Antibody recognition of an ESAT-6-like protein

The target was an ESAT-6-like protein from a Lachnospiraceae bacterium. Its site was a largely helical surface, and the binder was an antibody Fv.

Target sequence: MNAMLKVTPEKLIETAGEFQNTESRIRSLTREMIAIVDSFKPIWQGEAATGFSNKFAALSDDMEKLYALIRKHADELTEMANEYRQAEEESANLAAGLTTEAVI

Starting antibody: VH: QVQLVESGGGVVQPGRSLRLSCAASGFLFHLYEMHWVRQAPGKGLEWVAVIMQSSSEKYYTDSVKGRFTISRDNSKNTLYLQMNTLRAEDTAVYYCARFLPVRSPGLQPDMVVWGKGTTVTVSS VL: DIQMTQSPSSLSASVGDRVTITCRASQSIGDVLNWYQQKPGKAPKLLIYAADNRQSGVPSRFSGSGSGTDFTLTISSLQPEDFATYYCQQDFSLLLTFGGGTKVEIK

This is the structural model for those sequences.
Amino acid sequence: MNAMLKVTPEKLIETAGEFQNTESRIRSLTREMIAIVDSFKPIWQGEAATGFSNKFAALSDDMEKLYALIRKHADELTEMANEYRQAEEESANLAAGLTTEAVI
Amino acid sequence: QVQLVESGGGVVQPGRSLRLSCAASGFLFHLYEMHWVRQAPGKGLEWVAVIMQSSSEKYYTDSVKGRFTISRDNSKNTLYLQMNTLRAEDTAVYYCARFLPVRSPGLQPDMVVWGKGTTVTVSS
Amino acid sequence: DIQMTQSPSSLSASVGDRVTITCRASQSIGDVLNWYQQKPGKAPKLLIYAADNRQSGVPSRFSGSGSGTDFTLTISSLQPEDFATYYCQQDFSLLLTFGGGTKVEIK
Repeated sequence: MNAMLKVTPEKLIETAGEFQNTESRIRSLTREMIAIVDSFKPIWQGEAATGFSNKFAALSDDMEKLYALIRKHADELTEMANEYRQAEEESANLAAGLTTEAVI
Repeated sequence: QVQLVESGGGVVQPGRSLRLSCAASGFLFHLYEMHWVRQAPGKGLEWVAVIMQSSSEKYYTDSVKGRFTISRDNSKNTLYLQMNTLRAEDTAVYYCARFLPVRSPGLQPDMVVWGKGTTVTVSS
Repeated sequence: DIQMTQSPSSLSASVGDRVTITCRASQSIGDVLNWYQQKPGKAPKLLIYAADNRQSGVPSRFSGSGSGTDFTLTISSLQPEDFATYYCQQDFSLLLTFGGGTKVEIK
């Protein structure tokens, strides 16, 4: 069975939107984690709590890289859609120009 | 008690520079993305910039790109805004802010914290 | 950037009136929208987060609704302390944006 994959500017834009939604959800989850960790501050104090929060900050750096990467991919898909649409317009213009010249 | 205190505002001529500071206390500063928001006289709120926890990820509104630099020193619990090539339209009250609205508020710290603002006036 | 269109830009109302303020996003932002109240000379104060959740200490006369692109802040019975400017703000994107504001004035 032969599966046909159609790539259109509209599908690329749709996929970019799905990546933006994913970025937002991951960011929201990360904020919930930060709020939970910070909420222990009044109960959990001293060097152990400071050591844990520093380790958590290092882990959250990886989370920042994750949603920055997701955003980068969404931007790339949007740019690909724009380039694809431009190439389609250029092909249509060339065809229209050739057709016009042939119809004398 | 969560607090943000801005400083460094003043009156300057166009083309000059200012550096704003925001001293943070009462929360684990290094865990949070931090923002600058400004408000021109008689105008609405305008988001200016964000710096992520890692300091390597920074984002700006278009009107300040290339002129403003957000930075932070987590060892001093301090946020900065370096404003170069100031223009009249940069005249505003500048707020630092921590935005953390979450759905689980029971044990949460303050969700959104604003400083009191520092005034920047750019005029000839 | 996600544009936030807030309306009206101002309104006049009497104590006891029902006030409705709307905010429209240029793209879907789910429910990731906040409402702020600001009085002259003061920093903004969070009223509503995640479209319809009241912040602690906010009176029950304030309510929010909406999702996707269209959002509403409602004050069911306006009180003297509610005369202020109100802002919506999307927090869906790292590049935050605010609505233009709605000034609520005494009629």

At the site, the target's nonpolar Ile34, Ala35, Val37 and Ala57 lay among basic Arg27 and Arg31 and acidic Asp38, Asp61 and Glu64. Numbering is sequential along each chain, and residues without a heavy-chain or light-chain label belong to the target. All structures and binding outcomes were computed, and none was measured.

1. Heavy-chain Y32W/S54D with light-chain L94Y was predicted to bind worse than the starting baseline. No reliable pose emerged. Heavy-chain Tyr32 and Ser54 had hydrogen-bonded to Asp38 and Asp61 respectively, so the new aspartate may have met repulsion from Asp61.

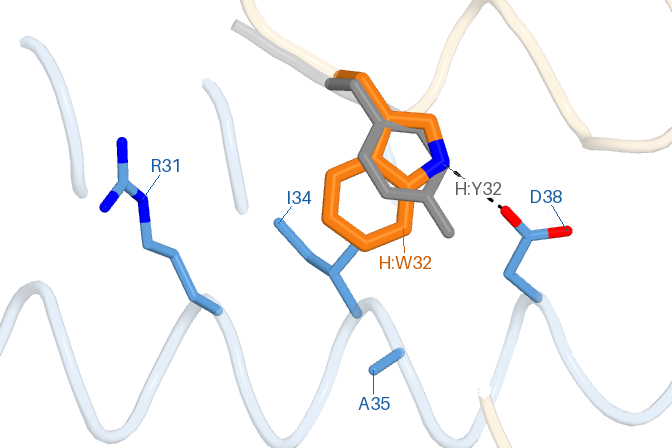
Heavy-chain Y32W, with the old side chain gray, the new one orange, and target residues including Ile34 and Asp38 blue. Only one of the repeated predictions is pictured each time, with dashes for its possible hydrogen bonds; the text goes by what most predictions agree on, which may be fewer bonds.

2. With heavy-chain L28Y/S54R and light-chain S93W/L94T, predicted affinity increased, and this mutant became the baseline. The tyrosine kept leucine's packing against Asp38 and Lys41 and added hydrogen bonds to Asp38 and the Trp44 backbone. The arginine lay against Ala57 and the oppositely charged Asp61, the tryptophan reached Arg71, and the threonine hydrogen-bonded to Arg27 and Glu64. No single replacement could be credited.

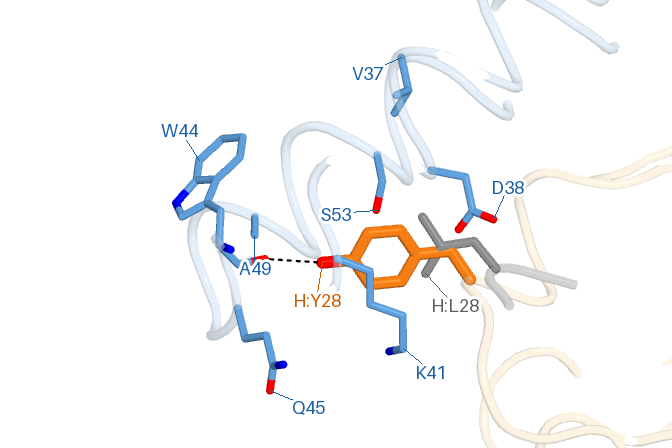
Heavy-chain L28Y near Asp38, Lys41 and Trp44.

3. Heavy-chain Y32N/S104W with light-chain D91E reduced modelled target engagement. The asparagine retained tyrosine's hydrogen bond to Asp38 but lost its packing there and on Ile34, suggesting that the ring mattered. The tryptophan contacted Ile36 instead of Glu32, while the glutamate preserved the Arg31 salt bridge.

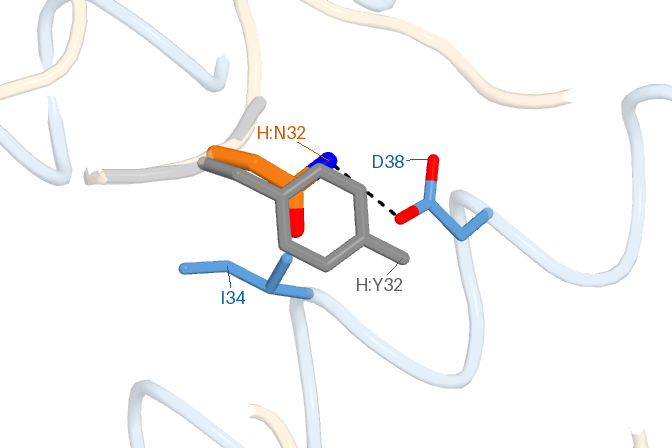
Heavy-chain Y32N beside Ile34 and Asp38.

4. Heavy-chain F27K/S56N/Y59N/L100Y was predicted to bind far worse. The old serine had hydrogen-bonded to Asp61 and the old tyrosine to Glu64, while the leucine covered Arg31, Ile34 and Ala35. The mutant could not be placed reliably, leaving the cause unresolved.

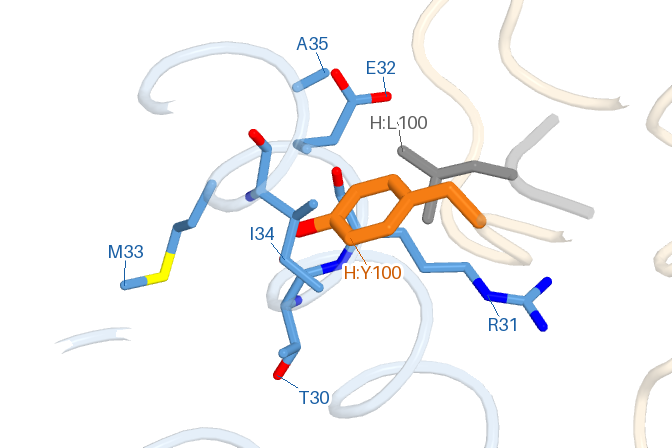
Heavy-chain L100Y, overlaid on the baseline pose, near Arg31, Ile34 and Ala35.

5. With heavy-chain Y28L/Y32E/R54D, predicted affinity decreased sharply, and the pose was uncertain. Carboxylates replaced side chains that had rested against Asp38 and Asp61, plausibly causing repulsion, and leucine lacked the hydroxyl for bonding to Trp44.

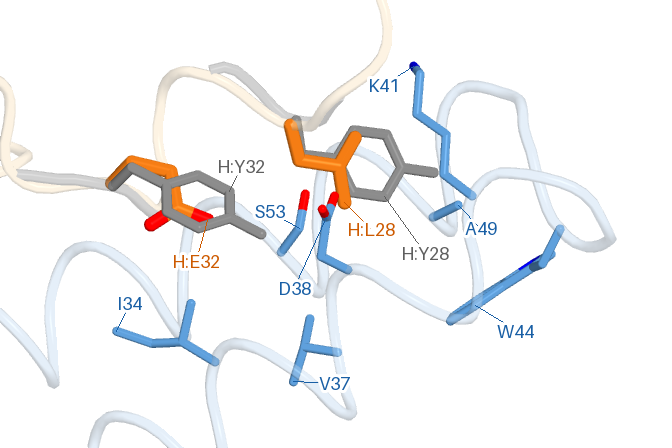
Heavy-chain Y28L/Y32E, overlaid on the baseline pose, near Ile34, Asp38 and Trp44.

6. Heavy-chain E33R/Y59D/L100I/S104R greatly reduced modelled engagement, leaving no dependable pose. Charge offered a possible explanation: arginine replaced a salt-bridge partner of Arg31, and aspartate replaced a hydrogen-bond partner of Glu64.

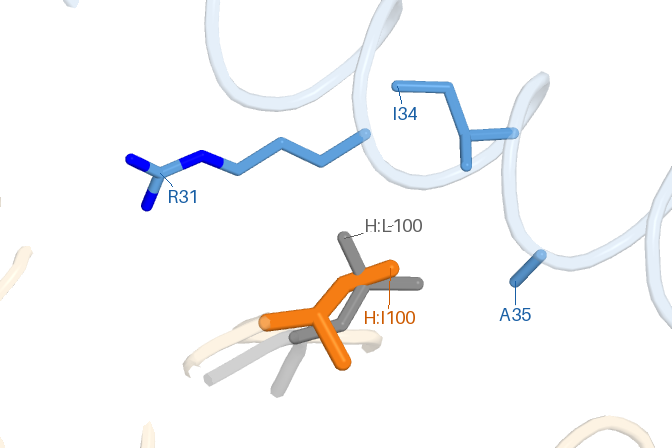
Heavy-chain L100I beside Arg31, Ile34 and Ala35.

7. Heavy-chain Y28W/Y32F/E33D/L107I left predicted binding about the same, and the baseline stood. The tryptophan traded the Trp44 hydrogen bond for broader packing, and the phenylalanine still covered Ile34 and Asp38 without a hydroxyl. The shorter aspartate lost the Arg31 salt bridge, so gains and losses may have cancelled.

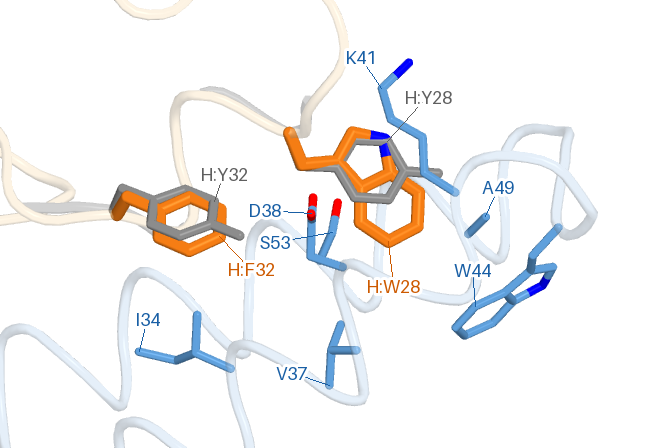
Heavy-chain Y28W/Y32F near Ile34, Val37, Asp38 and Lys41.

8. With heavy-chain R54D/S55D/V102I and light-chain W93Q, predicted affinity decreased. Heavy-chain Asp54 put negative charge beside the target's Asp61, which lost its contacts with heavy-chain positions 55 and 56, consistent with repulsion. The glutamine also gave up tryptophan's packing against Arg71.

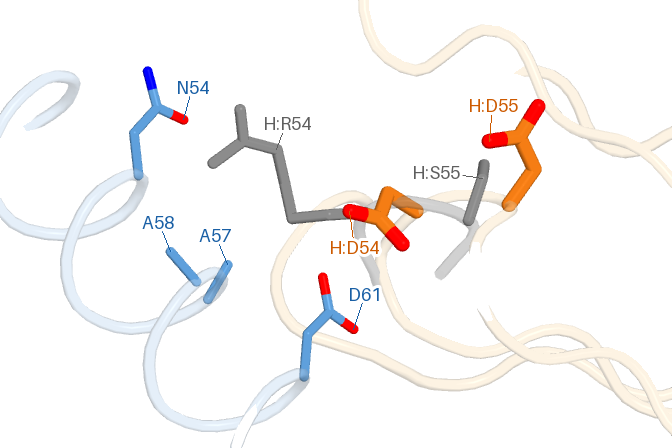
Heavy-chain R54D/S55D near Ala57 and Asp61.

9. Heavy-chain G26Q/S55R/V102Y with light-chain F92K reduced modelled engagement. The tyrosine added contact with Ala35, but the arginine lost a backbone hydrogen bond to Asp61. The flexible lysine only grazed the helix where phenylalanine had covered Gln20, Asn21 and Ser24.

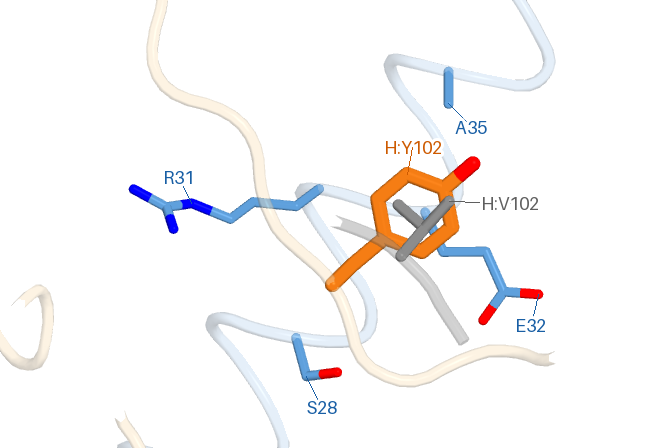
Heavy-chain V102Y beside Arg31, Glu32 and Ala35.

10. Heavy-chain S56W/L107S with light-chain Q27W was computed to bind far worse. The light-chain tryptophan kept a hydrogen bond to Gln20. The heavy-chain tryptophan, however, exchanged serine's hydrogen bonding with Asp61 for packing against Lys65, perhaps a poor trade.

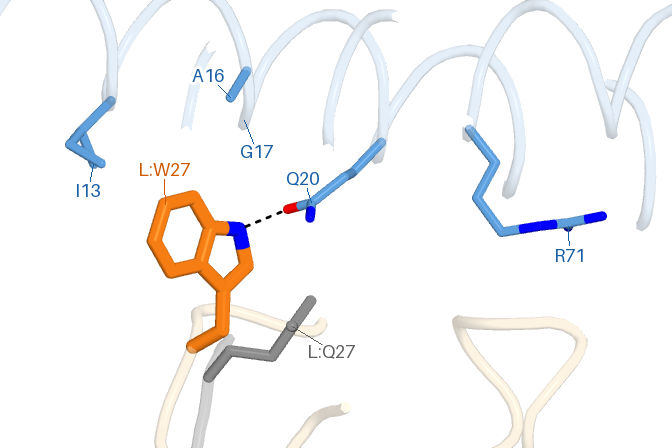
Light-chain Q27W near Ala16 and Gln20.

11. With heavy-chain Q53N/E57Q and light-chain G30L, predicted affinity increased, and this mutant became the baseline. The asparagine hydrogen-bonded to the Ala57 backbone, replacing a bond to Asp61. The new glutamine bonded to the Glu64 backbone, possibly also relieving repulsion between acids. Leucine reached Asn21 and Arg25, where glycine had made no lasting contact.

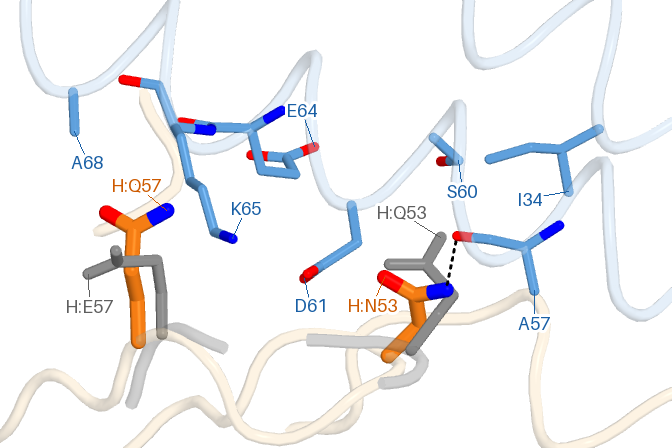
Heavy-chain Q53N/E57Q near Ala57, Asp61 and Glu64.

12. Heavy-chain L31Y/R54E/V102I with light-chain L30S greatly reduced modelled engagement and yielded no trustworthy pose. Tyrosine may have crowded leucine's place against Ile34, Val37 and Ala57, while glutamate may have been repelled by Asp61.

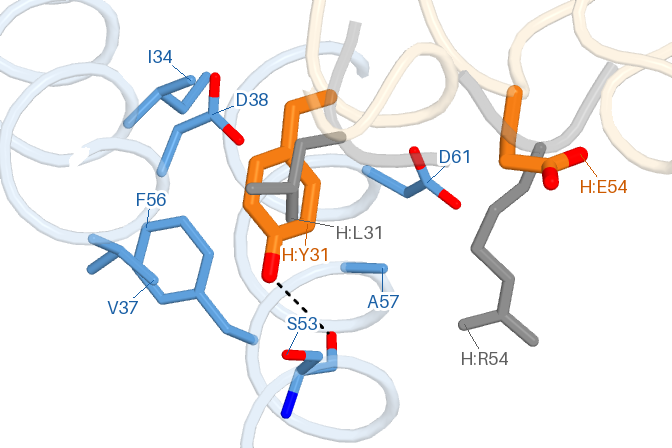
Heavy-chain L31Y/R54E near Val37, Ala57 and Asp61.

13. Heavy-chain Y32Q/L100V with light-chain D91Y was predicted to bind worse. The smaller glutamine and valine only brushed the surface around Ile34 and Ala35 that their predecessors had covered. The tyrosine lost the Arg31 salt bridge, and a new bridge from heavy-chain Arg98 to the target's Asp38 apparently did not compensate.

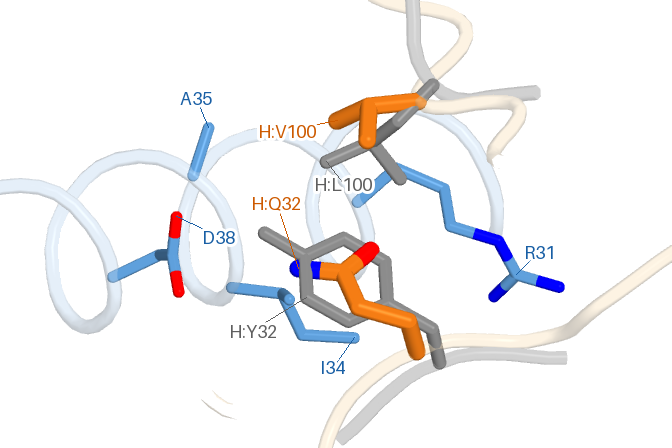
Heavy-chain Y32Q/L100V near Arg31, Ile34, Ala35 and Asp38.

14. With heavy-chain M52S/P109V and light-chain F92Y, predicted affinity increased, and this mutant became the baseline. Tyrosine preserved the ring's packing against Gln20, Asn21 and Ser24 and added hydrogen bonding to Asn21, a plausible benefit that was not tested alone. The serine still touched Glu64, and the valine, like the proline, made no stable contact.

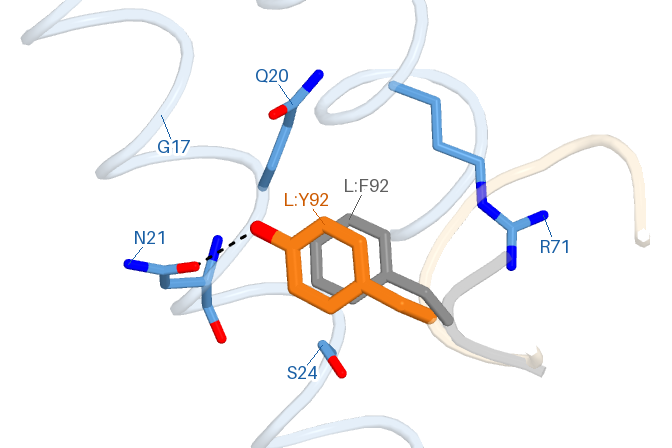
Light-chain F92Y beside Gln20, Asn21 and Ser24.

15. Heavy-chain Y28F/R98Q/S104Y with light-chain T94I left modelled engagement comparable to the baseline, which was retained. Phenylalanine reproduced tyrosine's contacts, suggesting a dispensable hydroxyl. Serine's hydrogen bond to Glu32 disappeared, while the isoleucine gained packing against Arg71.

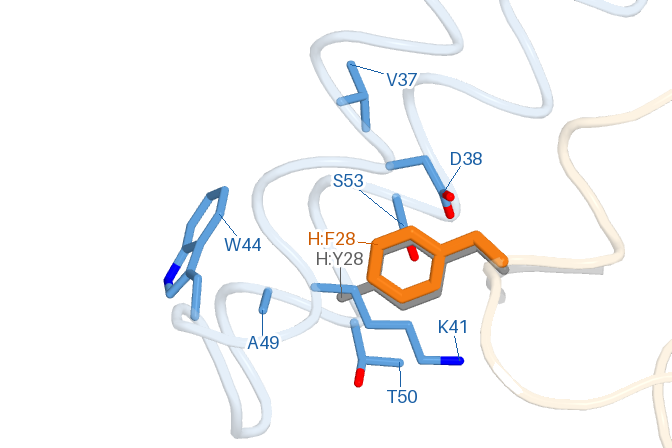
Heavy-chain Y28F near Asp38, Lys41 and Ser53.

16. Heavy-chain L100D/R103Q with light-chain V32N was predicted to bind more weakly. The aspartate formed a salt bridge with Arg31 and the asparagine a hydrogen bond with Ser24. These apparently did not offset the loss of leucine's packing on Ala35 and of Arg27's bonds to light-chain Asp91.

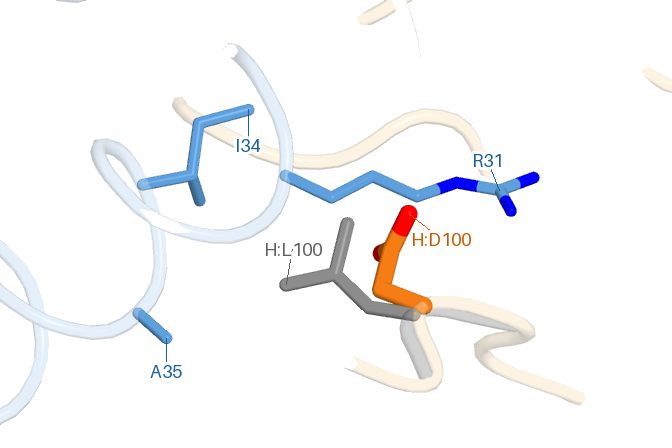
Heavy-chain L100D beside Arg31, Ile34 and Ala35.

17. With heavy-chain N53H/S56D/L100D, predicted affinity decreased sharply. The histidine gained hydrogen bonds to Asp61, but heavy-chain position 56 lost its own, possibly through charge repulsion. Heavy-chain Asp100 bridged to the target's Arg31 at the expense of leucine's packing.

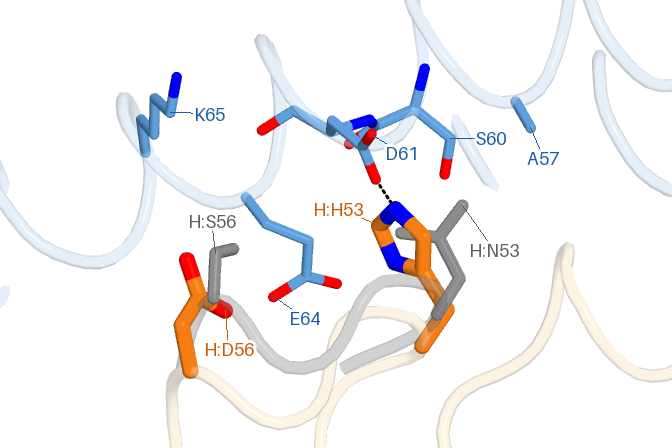
Heavy-chain N53H/S56D near Ser60, Asp61 and Glu64.

18. Heavy-chain N53Y/Q57R/S104Y with light-chain D91Q greatly reduced modelled engagement. Neutral glutamine could not supply aspartate's salt bridges to Arg27 and Arg31, and tyrosine may have been too bulky near Ala57. Without a credible pose, both explanations remained tentative.

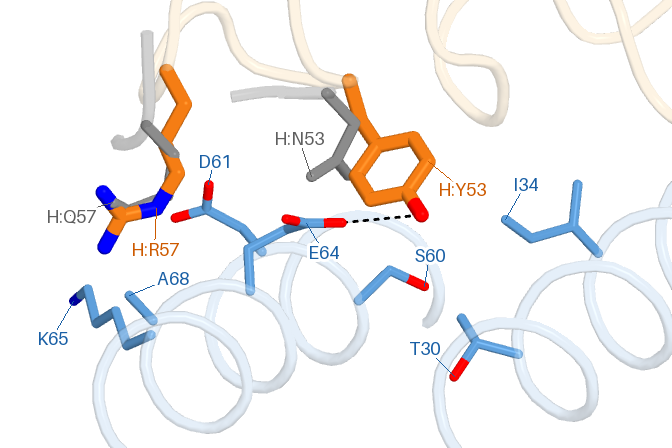
Heavy-chain N53Y/Q57R near Ser60, Asp61 and Glu64.

Mutant 14 was the best design, predicted to bind far better than the start, with moderate confidence in its interface. It carried heavy-chain L28Y/M52S/Q53N/S54R/E57Q/P109V and light-chain G30L/F92Y/S93W/L94T.

Final antibody: VH: QVQLVESGGGVVQPGRSLRLSCAASGFYFHLYEMHWVRQAPGKGLEWVAVISNRSSQKYYTDSVKGRFTISRDNSKNTLYLQMNTLRAEDTAVYYCARFLPVRSPGLQVDMVVWGKGTTVTVSS VL: DIQMTQSPSSLSASVGDRVTITCRASQSILDVLNWYQQKPGKAPKLLIYAADNRQSGVPSRFSGSGSGTDFTLTISSLQPEDFATYYCQQDYWTLLTFGGGTKVEIK

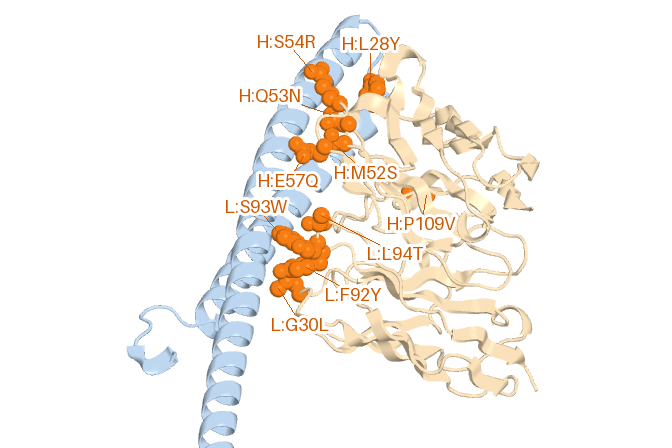
The final complex, with the target pale blue, the antibody pale orange, and side chains that differ from the start as orange spheres.

Because replacements always came in groups, the preferences at single positions remained inferences. In the heavy chain, the predictions favored aromatic rings at 28, against the target's Asp38 and Lys41, and at 32, against its Ile34 and Asp38. They favored leucines at heavy-chain 31 and 100 over the nonpolar patch. Facing acidic Asp61 and Glu64, they favored heavy-chain arginine at 54 and neutral polar residues at 53, 56 and 57. In the light chain, they favored aspartate at 91 for the target's Arg27 and Arg31, leucine at 30 and tyrosine at 92 near its Asn21, and tryptophan at 93 against its Arg71.

The predictions argued against acids at heavy-chain 54 to 56, a positive charge at heavy-chain 33, and giving up heavy-chain Ser56, heavy-chain Leu100 or light-chain Asp91. Overall, they favored polar bonds added to existing packing over those made at its expense.